Our target is the CATRA-Associated Small Protein domain-containing protein from Frankia, possibly just one domain of it: MHFGGGMIDEQIREEALDVLHSALDWETTPGIWSRVSRTLQSLQLAVDAEDSGAVKELTRVLEDLRLDSGRGNDAGKDSGTKATGVVRERLTDTIHKLGK

Our starting binder is a nanobody, numbered sequentially along its chain and not by an antibody scheme: QVQLVESGGGLVQAGDSLRLSCAASGRRVFLPVTAWFRQAPGKEREFVAAITAIGGSTYYADSVRGRFTISKDNAKNTVNLRMNSLKSEDTAIYYCAADEEFDDDRYVYESAYAYWGQGTQVTVSS

The two are predicted to dock like this:
């Protein structure tokens, strides 16, 4: 068992990548995208720190944001949009950071 | 809604130790910074300590450095404040505070924190 300064656990990495790849196809509101963008900033920091626990927690936060966009945002409201601009760039950067 | 709940306050004698805990509940959110503030009778609320979720960096007010330890308990998902060598000057209501952003220039200010607990009383008798 290796604490601190170690590698990201492979299962945790794969689960994060699965959610991040799916996020490229999410369609949601600017409010949810803002929360996704903030979460991705923390996730990049957690990856840089090789902090598997933080990566796992942040992946769960992203999953909750997916559920929020599918549950609350569809009722009586325009369809969302896919990620664009800075948010999409941050998504792809995070995927590349974890995929290496 | 994110709610912070403090526990562990009470009446102790000078020289004693006490452990406060802060738990977050409600909407799942990542809180990169959690802090403790305190307010003594007749005084303004002041910064005590903070900890970052990533990296575990800790910060202390000069008045408590060396006596207080802030830490995370990942198993319980709490942020704890261990207070050793308590003095009558430590008597205050202790508040847990947290935010969705960490700013290492602003962590000592109340305005840096969006979420606040109701506070827990710590009373240190001589």
């Amino acid at each position: 068992m290796h604490f601190g300064g170690g590698m990201i656990d492979e299962q945790i990495r794969e689960e994060a990548l699965d959610v991040l790849h799916s996020a490229l196809d999410w369609e949601t509101t600017p409010g949810i995208w803002s929360r996704v963008s903030r979460t991705l900033q923390s996730l990049q920091l957690a990856v840089d720190a090789e902090d598997s626990g933080a990566v796992k927690e942040l992946t769960r936060v992203l999953e909750d944001l997916r559920l929020d966009s599918g549950r609350g945002n569809d009722a009586g409201k325009d369809s969302g949009t896919k990620a664009t601009g800075v948010v999409r760039e941050r998504l792809t950067d995070t995927i590349h950071k974890l995929g290496k | 809604q994110v709610q912070l709940v403090e526990s562990g306050g009470g009446l102790v004698q000078a020289g004693d130790s006490l452990r406060l805990s802060c738990a977050a509940s409600g909407r799942r959110v990542f809180l990169p910074v959690t802090a403790w503030f305190r307010q003594a009778p007749g005084k303004e609320r002041e910064f005590v300590a903070a900890i970052t979720a990533i990296g575990g960096s800790t910060y202390y007010a000069d008045s408590v450095r060396g006596r207080f330890t802030i830490s995370k308990d990942n198993a319980k998902n709490t942020v704890n404040l261990r207070m050793n060598s308590l003095k009558s000057e430590d008597t205050a209501i202790y508040y847990c505070a947290a935010d969705e952003e960490f700013d290492d220039d602003r962590y000592v200010y109340e305005s840096a924190y969006a979420y606040w607990g109701q506070g827990t009383q710590v009373t240190v008798s001589s």

The site is mostly helical. The target offers hydrophobic L45, A46, L58, V61 and L65, a polar S42, basic R35, R38 and R60, and acidic E57, D64 and D68, with D51 in a loop. The nanobody meets it with R27, R28 and F30 from CDR1, I54 from CDR2, and E100 and E101 from CDR3.

Every structure and binding effect here is a computed estimate that only experiments could confirm. Each variant is built on the best design so far, the incumbent, and compared with it.

We begin in the binder's CDR1, with F to Y at position 30. The phenylalanine rests against the target's S42, E57 and L58. The variant ranks worse, and the prediction gives it no reliable placement on the target. Tyrosine adds only a hydroxyl, so perhaps that group lacks room or a hydrogen-bonding partner.

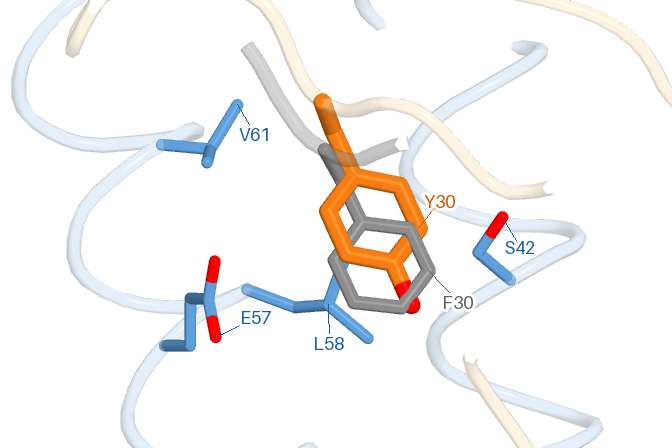
F to Y at position 30, with the old side chain in gray, the new one in orange, and target S42, E57, L58 and V61 in blue. Only one of the repeated predictions is pictured each time, with dashes for its possible hydrogen bonds; a bond that most other predictions lack is treated as absent in the text.

Now take F to L at position 30, replacing the same ring on target S42, E57 and L58. This is predicted to bind worse, and its position on the target is uncertain. Leucine is hydrophobic too, but it is smaller and branched, and may not cover the surface that a flat ring does.

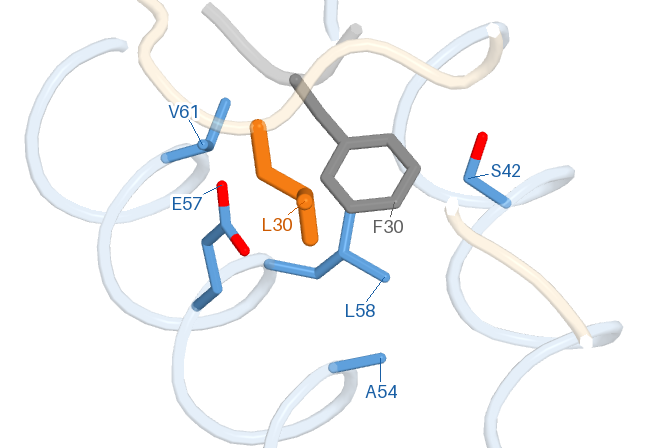
F to L at position 30, laid onto the incumbent's pose, with target S42, E57, L58 and V61.

What about F to W at position 30, a larger aromatic where phenylalanine meets target S42, E57 and L58? It comes out behind in the prediction, with no dependable binding mode. Aromatic character alone seems insufficient, and I would infer that this spot is particular about size and shape.

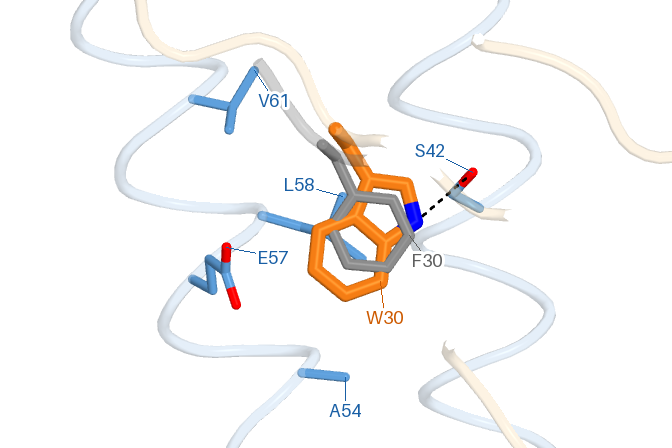
F to W at position 30, with target S42, A54, E57, L58 and V61.

One residue along, we have V to D at position 29. The valine only grazes the target's E57 and V61. The edit is predicted to be harmful, and the complex cannot be modelled with confidence. A plausible reason is that aspartate brings negative charge near an acidic residue and a hydrophobic one, and neither would welcome it.

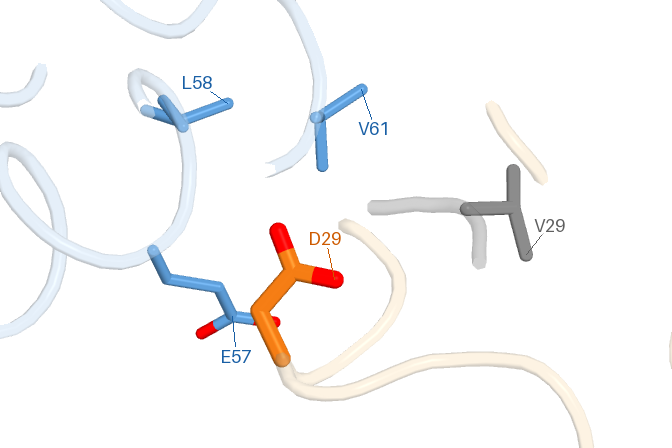
V to D at position 29, laid onto the incumbent's pose, with target E57, L58 and V61.

The next variant combines F to E at position 30, A to V at position 53 and E to S at position 100. On the target, the phenylalanine lies on S42, E57 and L58, the alanine brushes D51, and the glutamate packs against R38 and forms a salt bridge with it. The variant ranks worse and has no trustworthy pose. Losing the ring or the charge pair could each matter, but we cannot divide the blame.

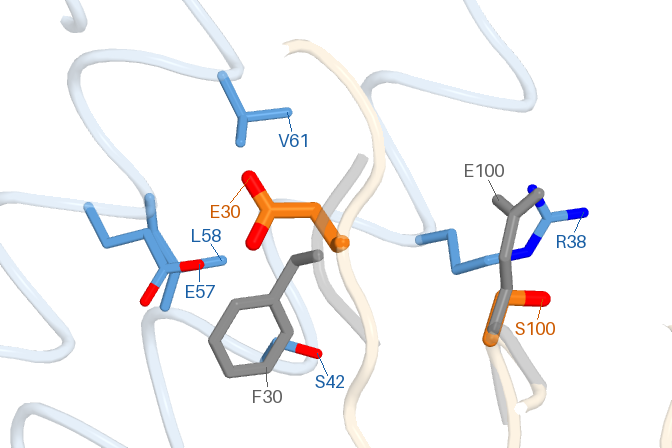
F to E at position 30 and E to S at position 100, laid onto the incumbent's pose, with target R38, S42, E57, L58 and V61.

Here is a single edit in CDR3, E to Y at position 100, where the glutamate pairs with target R38. It is predicted to bind worse, and its placement is unresolved. An aromatic ring can stack against arginine, but that apparently does not replace the negative charge.

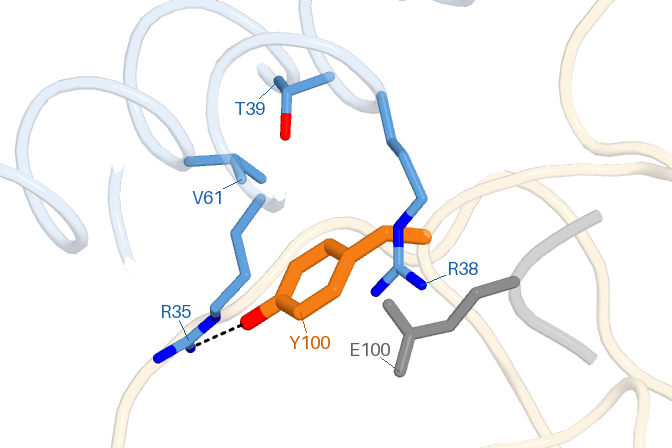
E to Y at position 100, with target R35, R38, T39 and V61.

Consider F to Y at position 30 together with A to P at position 53 and E to N at position 101. The old residues sit, respectively, on the target's S42, E57 and L58, lightly against its D51, and on its R38. The combination comes out behind in the prediction, without a convincing pose. The tyrosine already ranks worse alone, so we learn little about its companions.

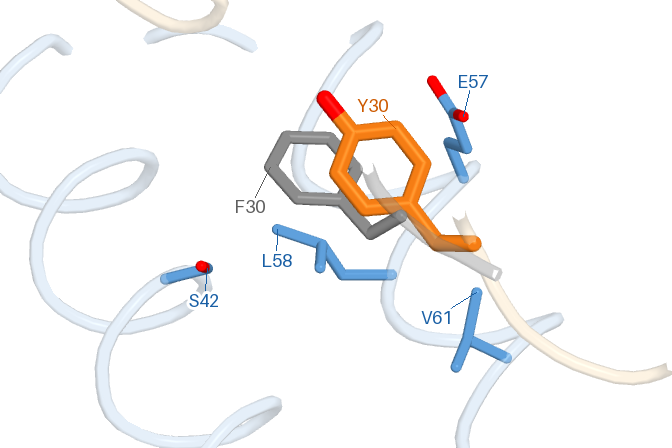
F to Y at position 30, laid onto the incumbent's pose, with target S42, E57, L58 and V61.

Elsewhere in CDR1 comes P to L at position 32. The proline has no consistent contact with the target. This variant ranks better and becomes the incumbent.

The leucine just reaches target S42 and L45. Meanwhile the binder's R28 gains a backbone hydrogen bond to target R35, plus packing and a salt bridge with target D68. Binder R28 also leaves target R60, and binder R27 leaves target R35, relieving close approaches between positive charges. Removing proline may let the loop settle differently, while leucine extends toward a hydrophobic partner.

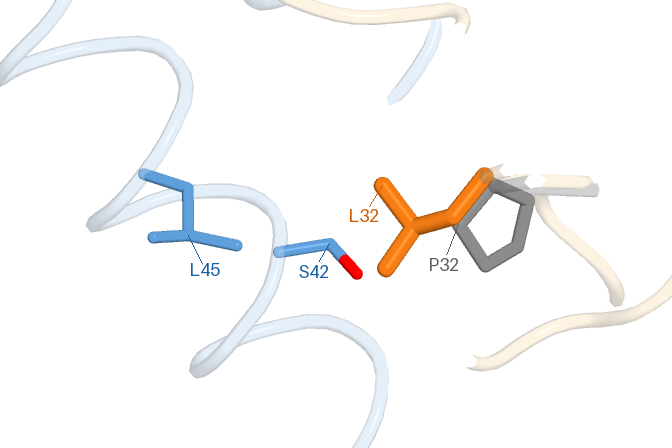
P to L at position 32, with target S42 and L45.

With L32 carried forward, we try E to A at position 100. In this incumbent the glutamate forms salt bridges with both R35 and R38 of the target, and packs on R38. The variant is predicted to bind far worse, with no reliable pose. A methyl group has neither the reach nor the charge to engage those arginines, which probably explains the drop.

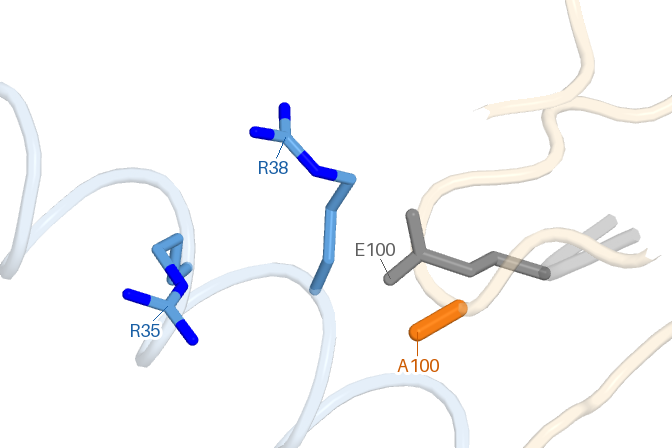
E to A at position 100, with target R35 and R38.

Next come L to T at position 32, G to H at position 55 and E to Q at position 100. The leucine skims target S42 and L45, the glycine skims target D51, and the glutamate bridges to target R35 and R38. Together the edits rank far worse, and the pose is uncertain. Glutamine keeps glutamate's shape without its charge, which makes it a suspect, but this variant does not isolate it.

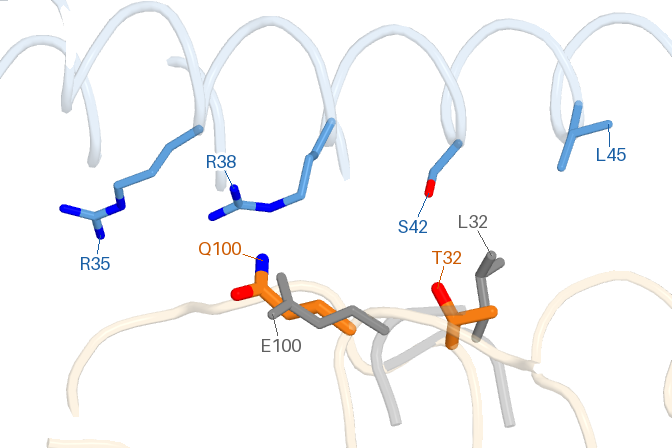
E to Q at position 100 and L to T at position 32, with target R35, R38, S42 and L45.

Over in CDR2 is A to Q at position 53, where the alanine makes glancing contact with target D51. The edit is predicted to be harmless but no help, so the incumbent stays. The glutamine finds no lasting partner. Binder I54 picks up target A54 and binder E101 packs on target R38, while binder R28 loses its hydrogen bond to target R35 and its packing on D68. Those shifts may simply cancel.

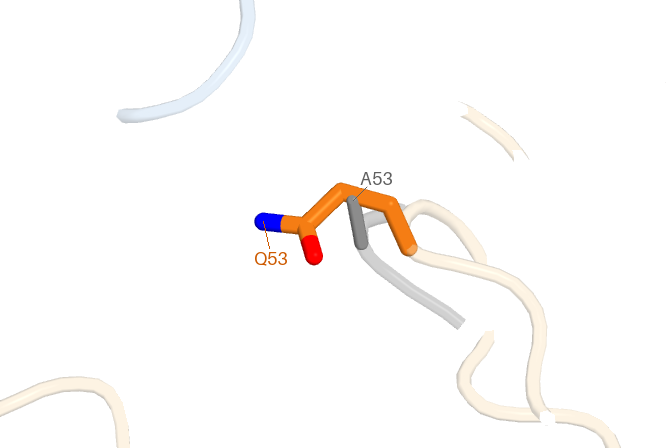
A to Q at position 53, with no target residue close enough to draw.

We return to CDR3 for E to P at position 100, replacing the glutamate that pairs with target R35 and R38. It comes out far behind in the prediction. Proline makes no stable target contact, and binder R28 loses its hydrogen bond to target R35. The binder's E101 forms a salt bridge with target R38, yet that does not rescue the variant. It seems to matter exactly where the acid sits, though proline may also distort the loop.

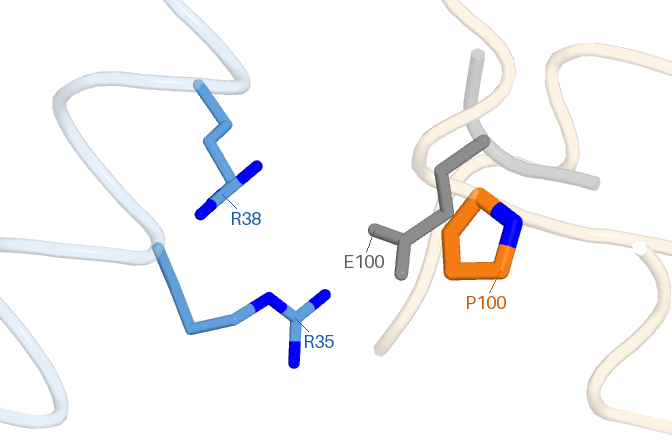
E to P at position 100, with target R35 and R38.

Now L to S at position 32, where the leucine lightly touches target S42 and L45. The variant ranks worse. Serine keeps a faint contact with target S42 but none with L45. Binder R28 gives up target R35 and D68 and returns to V61 and the like-charged R60. Since serine also frees the loop of proline, this suggests that leucine's benefit depends on its side chain.

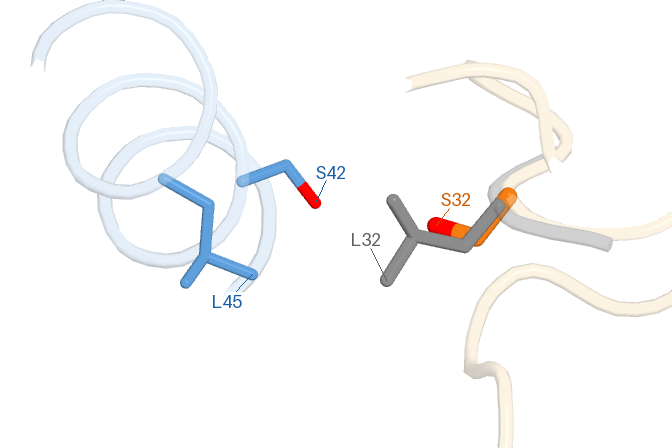
L to S at position 32, with target S42 and L45.

Our next edit is T to I at position 52, a CDR2 residue with no persistent target contact. It is predicted to be helpful, and this variant takes over as the incumbent.

The isoleucine makes no persistent target contact either. However, binder L32 now packs properly against target L45, and binder R28 trades its links to target R35 and D68 for a salt bridge with D64. The effect looks indirect, perhaps through better packing within the nanobody, but the contacts do not establish the cause.

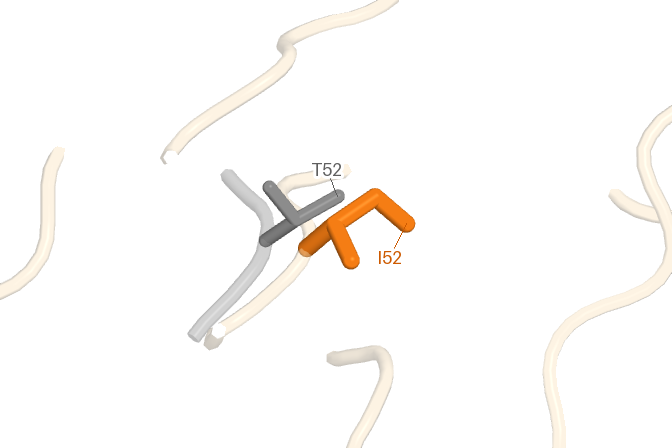
T to I at position 52, with no target residue close enough to draw.

Keeping both L32 and I52, we make L to T at position 32. The leucine it replaces is seated on target L45. This is predicted to bind far worse. Threonine only brushes target S42, and the L45 contact is gone. Like serine, it is probably too short and polar to do leucine's job.

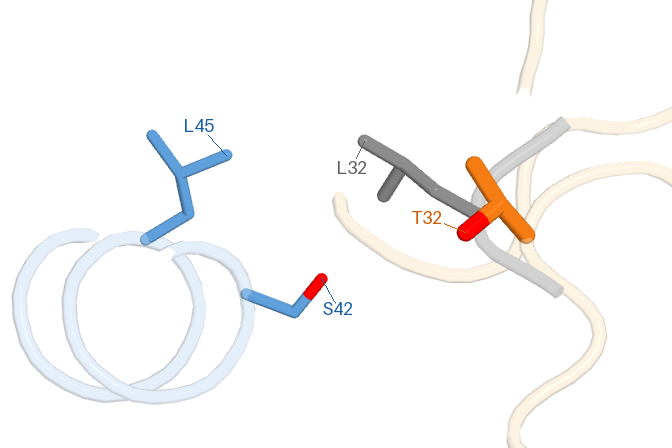
L to T at position 32, with target S42 and L45.

What about L to F at position 32, again replacing the leucine on target L45? The variant ranks far worse. Yet the phenylalanine still packs on target L45, and the backbone of binder G55 gains a hydrogen bond to target D51. The contacts do not explain this result, although a rigid, bulky ring may fit less comfortably than leucine.

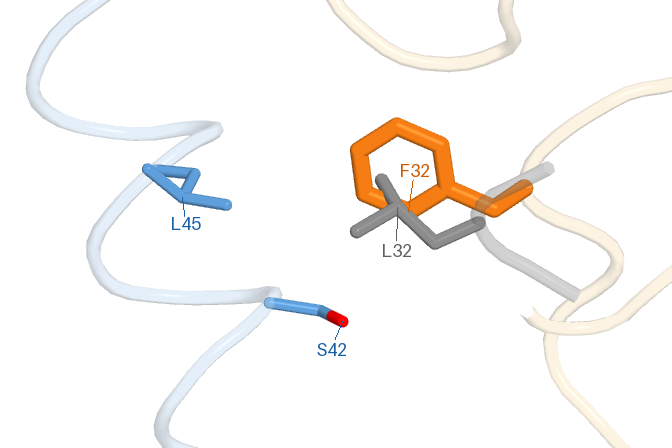
L to F at position 32, with target S42 and L45.

In CDR3 we try Y to F at position 115, where the tyrosine has no regular contact with the target. The variant ranks about the same and is not carried forward. Phenylalanine does not engage the target either, so the hydroxyl appears to matter little here.

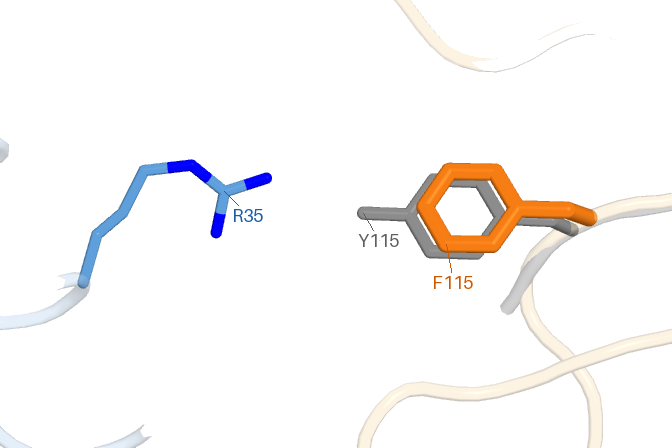
Y to F at position 115, with target R35.

Then we combine R to T at position 28, T to V at position 34 and I to V at position 54. The arginine packs on target D64 and forms a salt bridge with it, the threonine has no stable target contact, and the isoleucine covers target S42, L45, A46 and A54. This variant comes out ahead in the prediction and becomes the incumbent.

Binder T28 packs on target D64 and L65, and its backbone hydrogen-bonds to target R35. Binder V34 stays out of contact, while V54 keeps just target L45 and A46. Binder R27 now lies on target D64, and the G55 backbone bonds to target D51. Smaller side chains may let the loops seat more closely, but no single edit can take the credit.

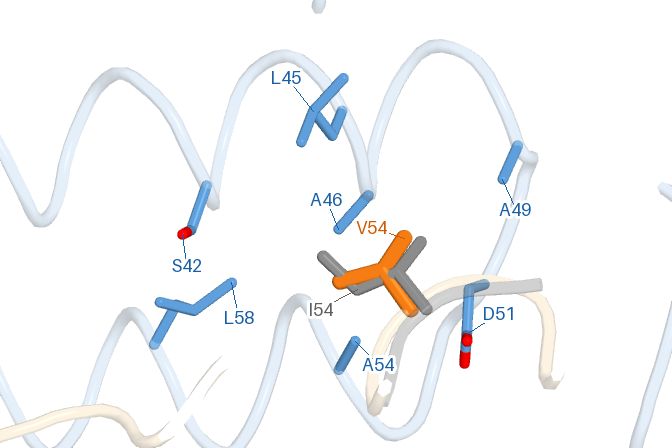
I to V at position 54, with target S42, L45, A46, A49, D51, A54 and L58.

That variant is the best overall, carrying T28, L32, V34, I52 and V54. It ranks far better than the start, and its interface is predicted with confidence: QVQLVESGGGLVQAGDSLRLSCAASGRTVFLLVVAWFRQAPGKEREFVAAIIAVGGSTYYADSVRGRFTISKDNAKNTVNLRMNSLKSEDTAIYYCAADEEFDDDRYVYESAYAYWGQGTQVTVSS

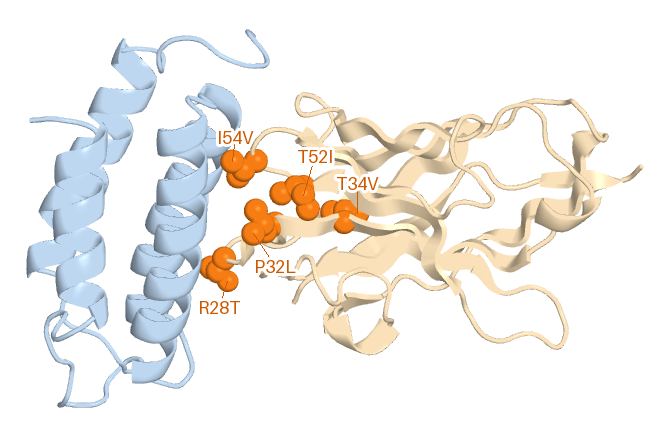
The final complex, with the target in pale blue, the binder in pale orange, and side chains that differ from the start as orange spheres.

So what does this target want? The predictions favor phenylalanine at binder position 30, against target S42, E57 and L58, over leucine, tyrosine or tryptophan. They favor glutamate at position 100, paired with target R38, and every uncharged replacement tried ranks worse. At position 32 they favor leucine on target L45, and disfavor short polar side chains and phenylalanine. They also disfavor aspartate at position 29, and prefer isoleucine to threonine at position 52, outside the contact surface.

Other features belong to the best model without having been tested singly. Binder V54 gives a hydrophobic contact with target L45 and A46, and the compact T28 sits on target D64 and L65. Binder R27 packs on target D64 and forms a salt bridge with D68, while the backbones of binder R27, T28 and G55 hydrogen-bond to target R60, R35 and D51, respectively. Overall, the predictions favor closely fitted hydrophobic side chains on the target's helices, with an acid placed to meet its R38.